# Swap by swap: an antibody Fv against L-dopachrome isomerase

The target is L-dopachrome isomerase from Galdieria, possibly one domain of it.

Target sequence: MPALIVTTNAFFTDEVLKQLLPQLSKNVAEALGKPEHYMCVGVTKATMIFGGSDEPCAFTTLSSIGSISRKSNEKVSAVVCDLLQKYLKVSPSRTYIQFTDSPPENFGHNSSTF

Starting antibody Fv, heavy chain (H:) and light chain (L:), each numbered sequentially: VH: EVQLVESGGGLVQPGGSLRLSCAASGFTLSRYDMHWVRQAPGKGLEWVGAIFYINGLKNYADSVKGRFTISADTSKNTAYLQMNSLRAEDTAVYYCARGRMIGDKIKIDYWGQGTLVTVSS VL: DIQMTQSPSSLSASVGDRVTITCRASQVVHYYLAWYQQKPGKAPKLLIYAASSLQSGVPSRFSGSGSGTDFTLTISSLQPEDFATYYCQQLYDGSSTFGQGTKVEIK

This is the structural model for those sequences.
């Protein structure tokens, strides 16, 4: 059950998000090898600095039940960085991604866990 | 005991409509994916469609898209397949089946006995 | 849609034989593949899910292997009750699909 949340100080419009969110959903699910219909994606704005600079940056969290490994994470990192650069003009060098492998009991859905 | 019972099959003319029911017992329908699968006489299994309760998405096979609608009534613990504009090639035994997640794995573990739909003039 | 192609379409084997059925997906389905047994006049019965996980209550002579596009169902020692048709199904795509089936006849 993958969930991806992007937090960024980059400027974006609703029109950009209408394109970015479906691309994140599809491409991250494919990179994880997970069916897209289980994918949850969000993008939020925050006041942020990275390395002391307020240039565009992002902090992304990805939680998944399984599919968290060096090999999988590198695929997801490449996909996320490409899309954030294309749509938000955030450099890969200013993007952090934290990966969390969640046991099913630590992932809630429908008033229960997996 | 987990059980699925299909009903509502029968003889119908081409162009007609029929609603199939799938009564679930031994589990709460709203916590599971529900699949419809059909099998024409002497033929293999054909997936018809499903409702995915994780996100509420409904998907259908191309052969039935626009003609068939899957729904559920959680108060009756029953899923439905509304079939419109029926054709001779829709003649089949129709099964409902329960889908679930175990961790990151998907399975369809329980099937009903099936109900026969015959589309013939 | 992701096409699932089973091989062979039918086979005959003796009690005690090792039987192997293959399933090939037209696109990557990772491990989201199930195997079912169906006897005449009956609903399908789940044998294997997630490519290799044995369903509860299914005899251990059944096993599944493979990932990605190529999958195998193995019956290590065929029994008289294993006369049936076997189907694979991919559950990766939101529009699921079955293989065409493999009929196993006991001689």

Nothing here is measured: the structures are computed, and every change in binding is read from how a structure prediction model scores each variant's interface.

## 1. H:I54S with H:I106F

For the H:I54S, H:I106F mutant, the predicted strength of binding persists, about level with the starting design. The start therefore stays as the working design.

H:I54 is in CDR-H2, where it packs against the target's M1, Y38, H109 and F114, and its backbone hydrogen-bonds to H109. Serine keeps only marginal contact with Y38 and H109. H:I106, in CDR-H3, lies against Y38, and phenylalanine there makes only slight contact with it. Meanwhile H:M101 picks up contact with the target's F114. That gain may offset part of the loss, but the contacts don't really explain why the prediction holds level.

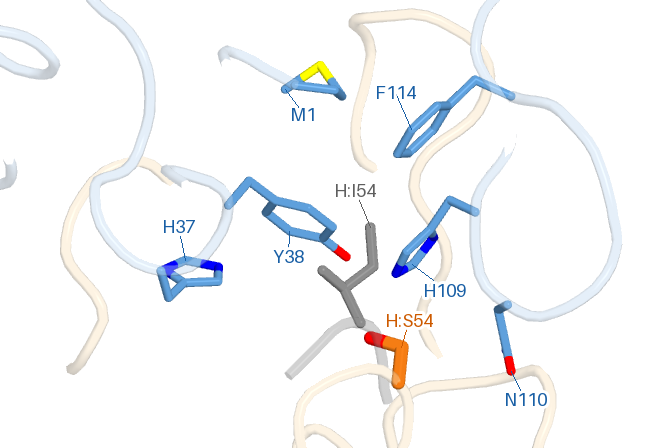
Close-up of H:I54S, with the old side chain in gray, the new one in orange and the target's M1, H37, Y38, H109, N110 and F114 in blue. Here and below, any dashes link polar atoms that lie close in one sampled model; the discussion ignores those that don't recur across predictions.

## 2. H:S30N with H:D104I

When H:S30N and H:D104I are modeled together, the complex with the target is predicted to be strongly destabilized. Neither swap is kept.

H:D104 is in CDR-H3, where it forms a salt bridge with the target's K34 and also rests against I65. H:S30, in CDR-H1, has only a light touch on N110. The model can't place the mutant reliably, so there are no new contacts to compare. A likely reason for the drop is charge: isoleucine is neutral and can't pair with a lysine. Still, the two swaps arrive together, so this mutant alone can't assign the blame.

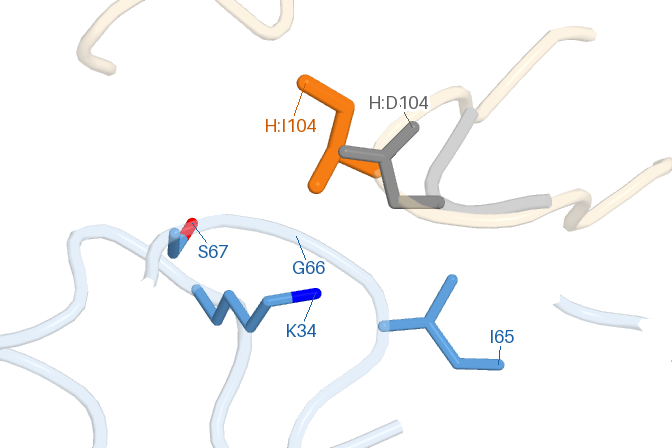
Close-up of H:D104I, with the target's K34, I65, G66 and S67.

## 3. H:I54G with L:Y32K

By the model's reckoning, the H:I54G, L:Y32K mutant is a far weaker binder than the working design, which stays unchanged.

In the working design, H:I54 covers the target's M1, Y38, H109 and F114, while L:Y32, in CDR-L1, sits against P35. Again the mutant gets no trustworthy placement, so what replaces those contacts is unknown. Glycine has no side chain to fill the space isoleucine occupied, and lysine swaps an aromatic ring for a flexible positive charge. Either change could plausibly hurt, and the pair doesn't show which matters more.

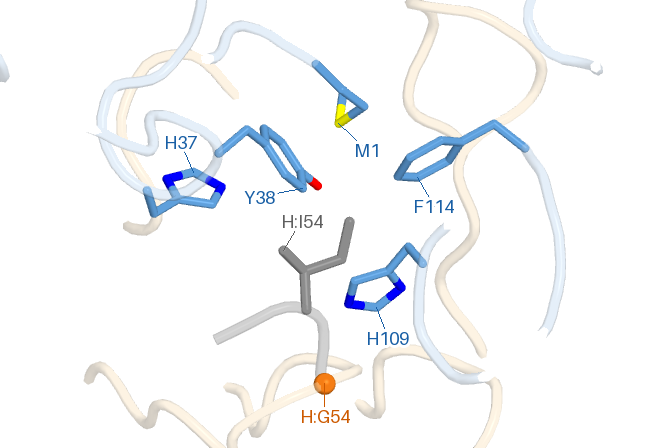
Close-up of H:I54G, laid onto the earlier design's pose, with the target's M1, H37, Y38, H109 and F114.

## 4. H:I54V

Predicted affinity class for H:I54V: unaltered. It is about as good as the working design, and isoleucine stays in place.

This is a single swap, so the reading is cleaner. Valine still packs against the target's Y38, H109 and F114, and the backbone hydrogen bond to H109 survives. Only the contact with M1 goes. The likely reason for the small effect is that valine is also hydrophobic and only slightly smaller, so it does nearly the same job on this patch.

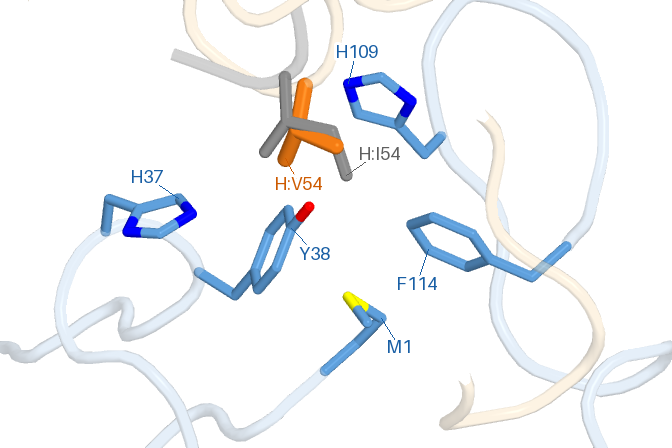
Close-up of H:I54V, with the target's M1, H37, Y38, H109 and F114.

## 5. H:M101Y

For the H:M101Y mutant, the predicted strength of binding grows. This swap is carried forward, and the working design now has Y101.

H:M101 is in CDR-H3, against the target's M1 and Y38. Tyrosine touches the same two residues, so the gain isn't a matter of reaching new ones. An aromatic ring may simply suit the ring of Y38 and the greasy M1 better than methionine's flexible chain.

The surroundings shift too. H:Y53 now packs against N110, H:I54 reaches H37, and the backbone of H:D104 hydrogen-bonds to Y38. In exchange, H:I54 leaves H109, H:I106 leaves Y38, and L:Y92 leaves G33.

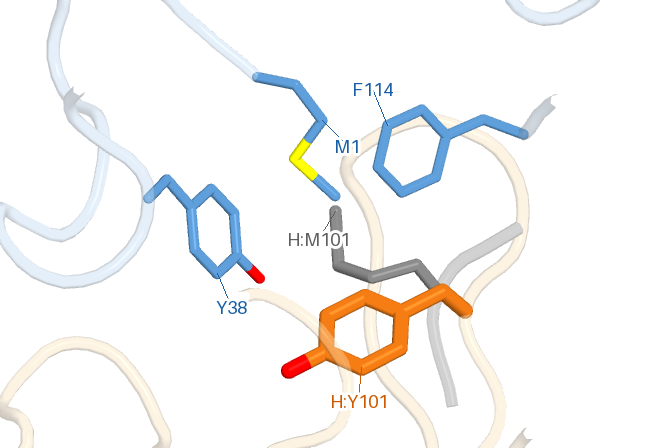
Close-up of H:M101Y, with the target's M1, Y38 and F114.

## 6. H:Y53I with L:H30F

When H:Y53I and L:H30F are modeled together, the complex with the target is predicted to be stabilized. Both swaps join the working design.

H:Y53, in CDR-H2, packs against the target's H109 and N110, and its backbone hydrogen-bonds to H109. Isoleucine keeps that bond and the N110 contact but gives up packing on H109. L:H30, in CDR-L1, lies against G33, and phenylalanine does the same. Elsewhere, H:R31 loses its hydrogen bond to S112, and the H:D104 backbone loses its bond to Y38.

On contacts alone this looks like a net loss, so they don't explain the gain. Both new side chains are more hydrophobic, which may help, but the pair can't be split.

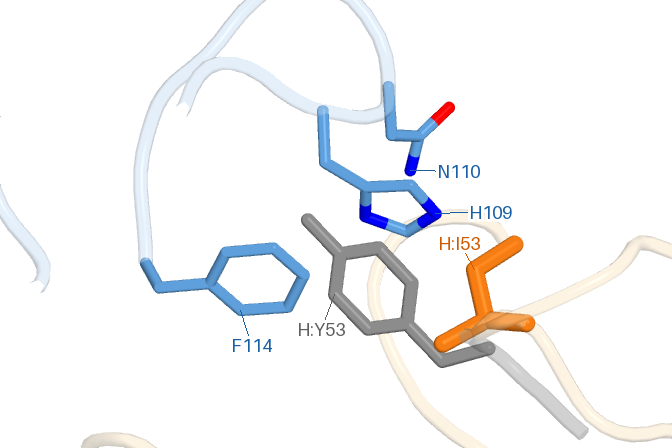
Close-up of H:Y53I, with the target's H109, N110 and F114.

## 7. H:Y101V

By the model's reckoning, the H:Y101V mutant is a far weaker binder than the working design, so Y101 stays.

Tyrosine at this position packs against the target's M1 and Y38. Valine still meets Y38 but trades M1 for F114. Around it, H:I54 gains H109 and loses M1, H:I106 returns to Y38, the H:I53 backbone loses its hydrogen bond to H109, and L:Y32 comes off Y38.

Because this is a single swap, the predicted loss belongs to position 101. Valine is hydrophobic but small and has no ring, which is probably too little here.

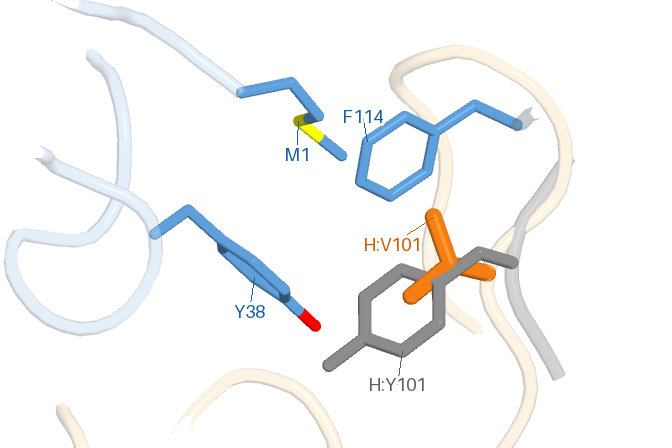
Close-up of H:Y101V, with the target's M1, Y38 and F114.

## 8. H:I54V with L:G94T

Predicted affinity class for H:I54V with L:G94T: compromised. The working design keeps I54 and G94.

By now H:I54 packs against the target's M1, H37, Y38 and F114, with its backbone hydrogen-bonded to H109. Valine holds M1, Y38 and the backbone bond but drops H37 and F114. L:G94, in CDR-L3, only grazes H37, whereas threonine packs against it. The H:D104 backbone also regains its bond to Y38.

The reduced hydrophobic contact at 54 may contribute. But valine alone was neutral in the earlier background, so the threonine, or the combination, could equally be responsible.

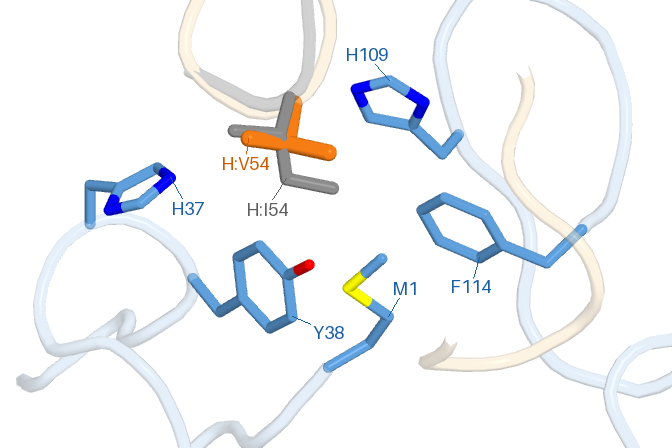
Close-up of H:I54V, with the target's M1, H37, Y38, H109 and F114.

## 9. H:R31F

For the H:R31F mutant, the predicted strength of binding shrinks, and R31 is retained.

H:R31 is in CDR-H1, and its side chain hydrogen-bonds to the backbone of the target's N110. Phenylalanine leaves only a faint contact with that residue. The H:D104 backbone gains a bond to Y38, but that evidently doesn't make up the difference. The simplest inference is polarity: a phenylalanine side chain can't form the hydrogen bond that arginine does.

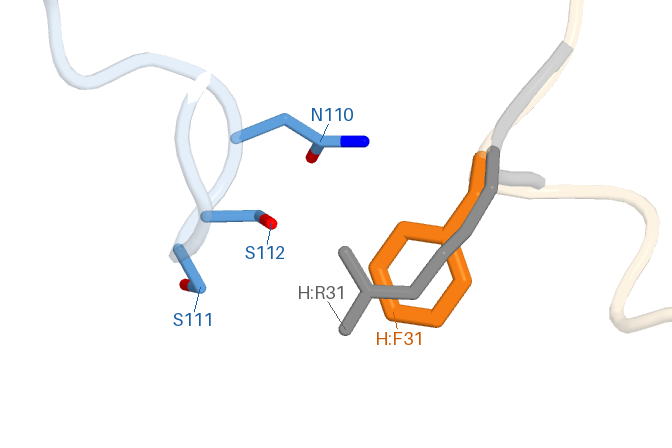
Close-up of H:R31F, with the target's N110, S111 and S112.

## 10. H:S30N, H:Y101L and L:Y92Q

When H:S30N, H:Y101L and L:Y92Q are modeled together, the complex with the target is predicted to be strongly destabilized. None of the three is adopted.

In the working design, the backbone of H:S30 hydrogen-bonds to the target's N110, and H:Y101 packs against M1 and Y38. L:Y92, in CDR-L3, packs on K34 and P35 while its side chain hydrogen-bonds to the backbone of K34. The mutant has no dependable pose, so its own contacts can't be described. Two of the swaps remove aromatic rings from the interface, a plausible cause, though the three effects can't be separated.

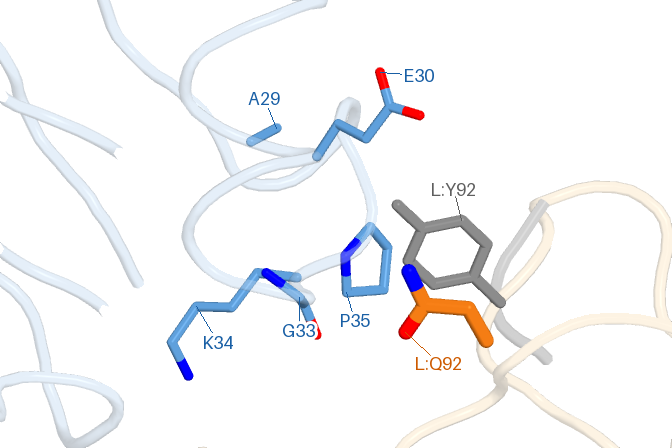
Close-up of L:Y92Q, with the target's A29, E30, G33, K34 and P35.

## 11. H:D104F

By the model's reckoning, the H:D104F mutant is a far weaker binder than the working design, which keeps its aspartate.

H:D104 makes the salt bridge with the target's K34. With phenylalanine the model no longer finds a pose it trusts. This is a single swap, so the predicted loss can be pinned on position 104. The likely reason is again charge: phenylalanine offers plenty of hydrophobic surface but nothing to pair with the lysine.

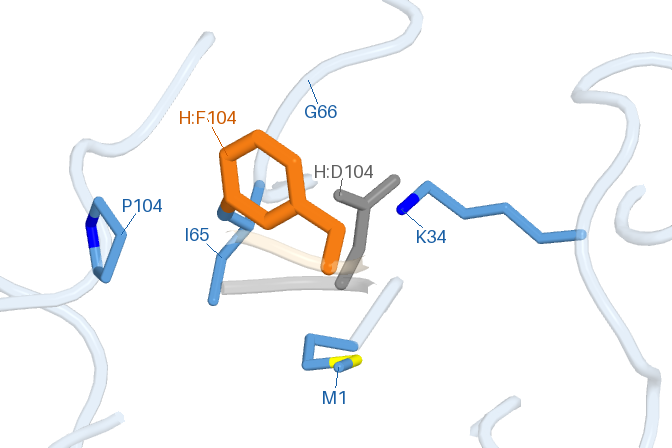
Close-up of H:D104F, with the target's M1, K34, I65, G66 and P104.

## 12. L:L91F with L:G94D

Predicted affinity class for L:L91F with L:G94D: compromised. The working design is unchanged.

Both positions are in CDR-L3, at the edge of the contact. L:L91 lightly touches the target's P35 and H37, and so does phenylalanine. L:G94 only brushes H37, and so does aspartate. The one listed gain is a hydrogen bond from the H:D104 backbone to Y38. Nothing in these contacts accounts for the weaker prediction, and the pair leaves open which swap causes it.

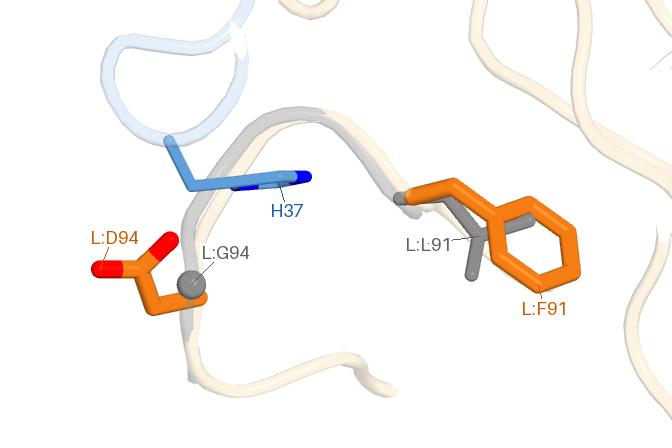
Close-up of L:L91F and L:G94D, with the target's H37.

## 13. H:I54V, H:N55P and L:G94A

For the H:I54V, H:N55P, L:G94A mutant, the predicted strength of binding grows. All three swaps enter the working design.

H:V54 packs against the target's M1, Y38, H109 and F114, giving up H37 and the backbone hydrogen bond to H109. Next to it, the side chain of H:N55 had hydrogen-bonded to the backbone of H37, and proline packs against H37 instead. L:A94 also packs on H37, which glycine scarcely reached.

The trade is polar contact for nonpolar contact, much of it around H37, and that may be what helps. The credit belongs to the trio, not to any one member.

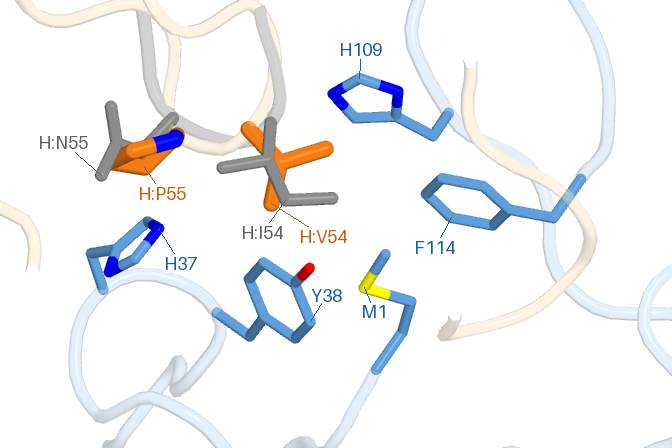
Close-up of H:I54V and H:N55P, with the target's M1, H37, Y38, H109 and F114.

## 14. H:V54T with L:Y92R

When H:V54T and L:Y92R are modeled together, the complex with the target is predicted to be strongly destabilized. V54 and Y92 stay.

Threonine packs only on the target's Y38, losing M1, F114 and the packing on H109, though its side chain now hydrogen-bonds to H109. L:R92 forms a salt bridge with E30 but abandons K34 and P35. Elsewhere, H:Y101 gains F114 and H:I106 gains Y38, while H:F52 leaves H37 and L:Y32 leaves Y38.

The new polar bonds apparently don't repay the lost packing, but the two swaps can't be judged separately.

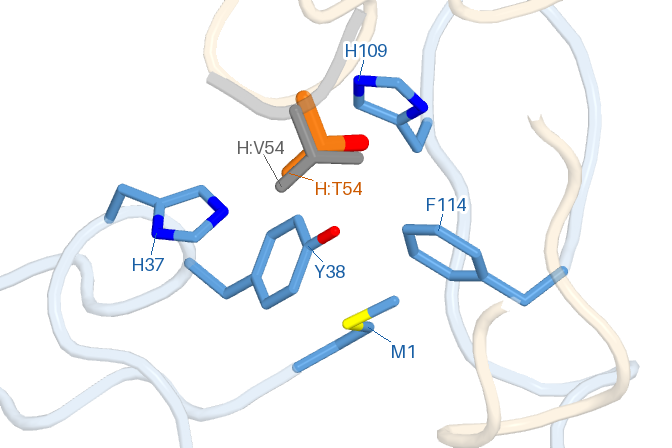
Close-up of H:V54T, with the target's M1, H37, Y38, H109 and F114.

## 15. H:I106F, L:Y32K and L:A94N

By the model's reckoning, the H:I106F, L:Y32K, L:A94N mutant is a far weaker binder than the working design, so none of it is kept.

Beforehand, L:Y32 packs against the target's P35 and Y38, L:A94 packs on H37, and H:I106 makes only slight contact with Y38. The mutant's pose is too uncertain to read. Putting a charged lysine where a tyrosine ring meets P35 and Y38 is a reasonable suspect, but the trio doesn't isolate it.

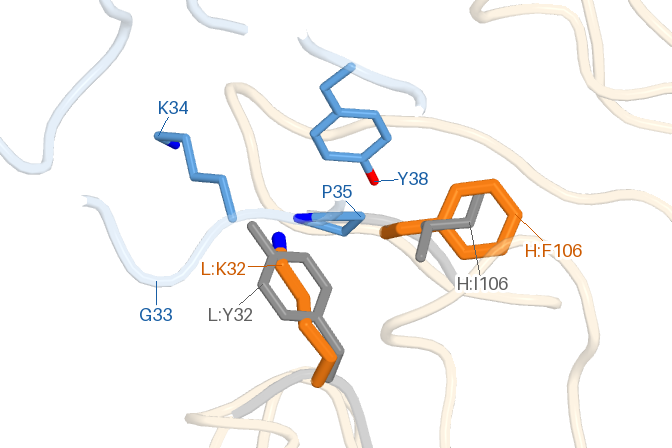
Close-up of L:Y32K and H:I106F, with the target's G33, K34, P35 and Y38.

## The best design, and what this target wants

The overall best is the working design set by the H:I54V, H:N55P, L:G94A mutant. It also carries H:M101Y, H:Y53I and L:H30F, and it is predicted to bind far better than the start.

Final sequence: VH: EVQLVESGGGLVQPGGSLRLSCAASGFTLSRYDMHWVRQAPGKGLEWVGAIFIVPGLKNYADSVKGRFTISADTSKNTAYLQMNSLRAEDTAVYYCARGRYIGDKIKIDYWGQGTLVTVSS VL: DIQMTQSPSSLSASVGDRVTITCRASQVVFYYLAWYQQKPGKAPKLLIYAASSLQSGVPSRFSGSGSGTDFTLTISSLQPEDFATYYCQQLYDASSTFGQGTKVEIK

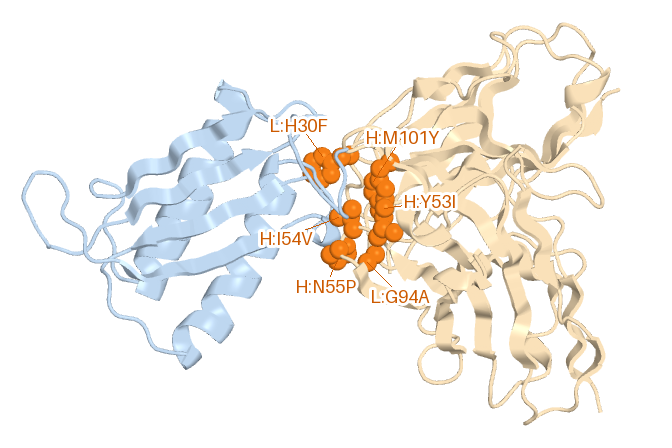
The whole final complex, with the target in pale blue, the binder in pale orange and the side chains that differ from the start as orange spheres.

The clearest lessons come from single swaps. The predictions favor an acid at H:104 facing the target's K34, since phenylalanine alone costs a great deal there. They favor tyrosine at H:101 against M1 and Y38: it beats methionine, and valine is far worse. They also favor keeping arginine at H:31, which bonds to the backbone of N110.

At H:54, facing M1, Y38, H109 and F114, a mid-sized hydrophobic side chain looks safest. Isoleucine and valine are level when compared directly. Glycine and threonine appear only in much weaker combinations, though serine held level in its pair.

Other lessons are softer because the swaps came in groups. Proline at H:55 and alanine at L:94, both against H37, belong to a winning trio, while threonine, aspartate and asparagine at L:94 appear only in losing sets. Isoleucine at H:53 and phenylalanine at L:30 improve the prediction as a pair. Tyrosine at L:32 and L:92, around P35 and K34, seems worth keeping, since every set that replaces either one does far worse.

What the predictions advise against, then, is losing the negative charge opposite K34, shrinking the ring at H:101, or trading the packing around Y38 and P35 for new polar or charged groups.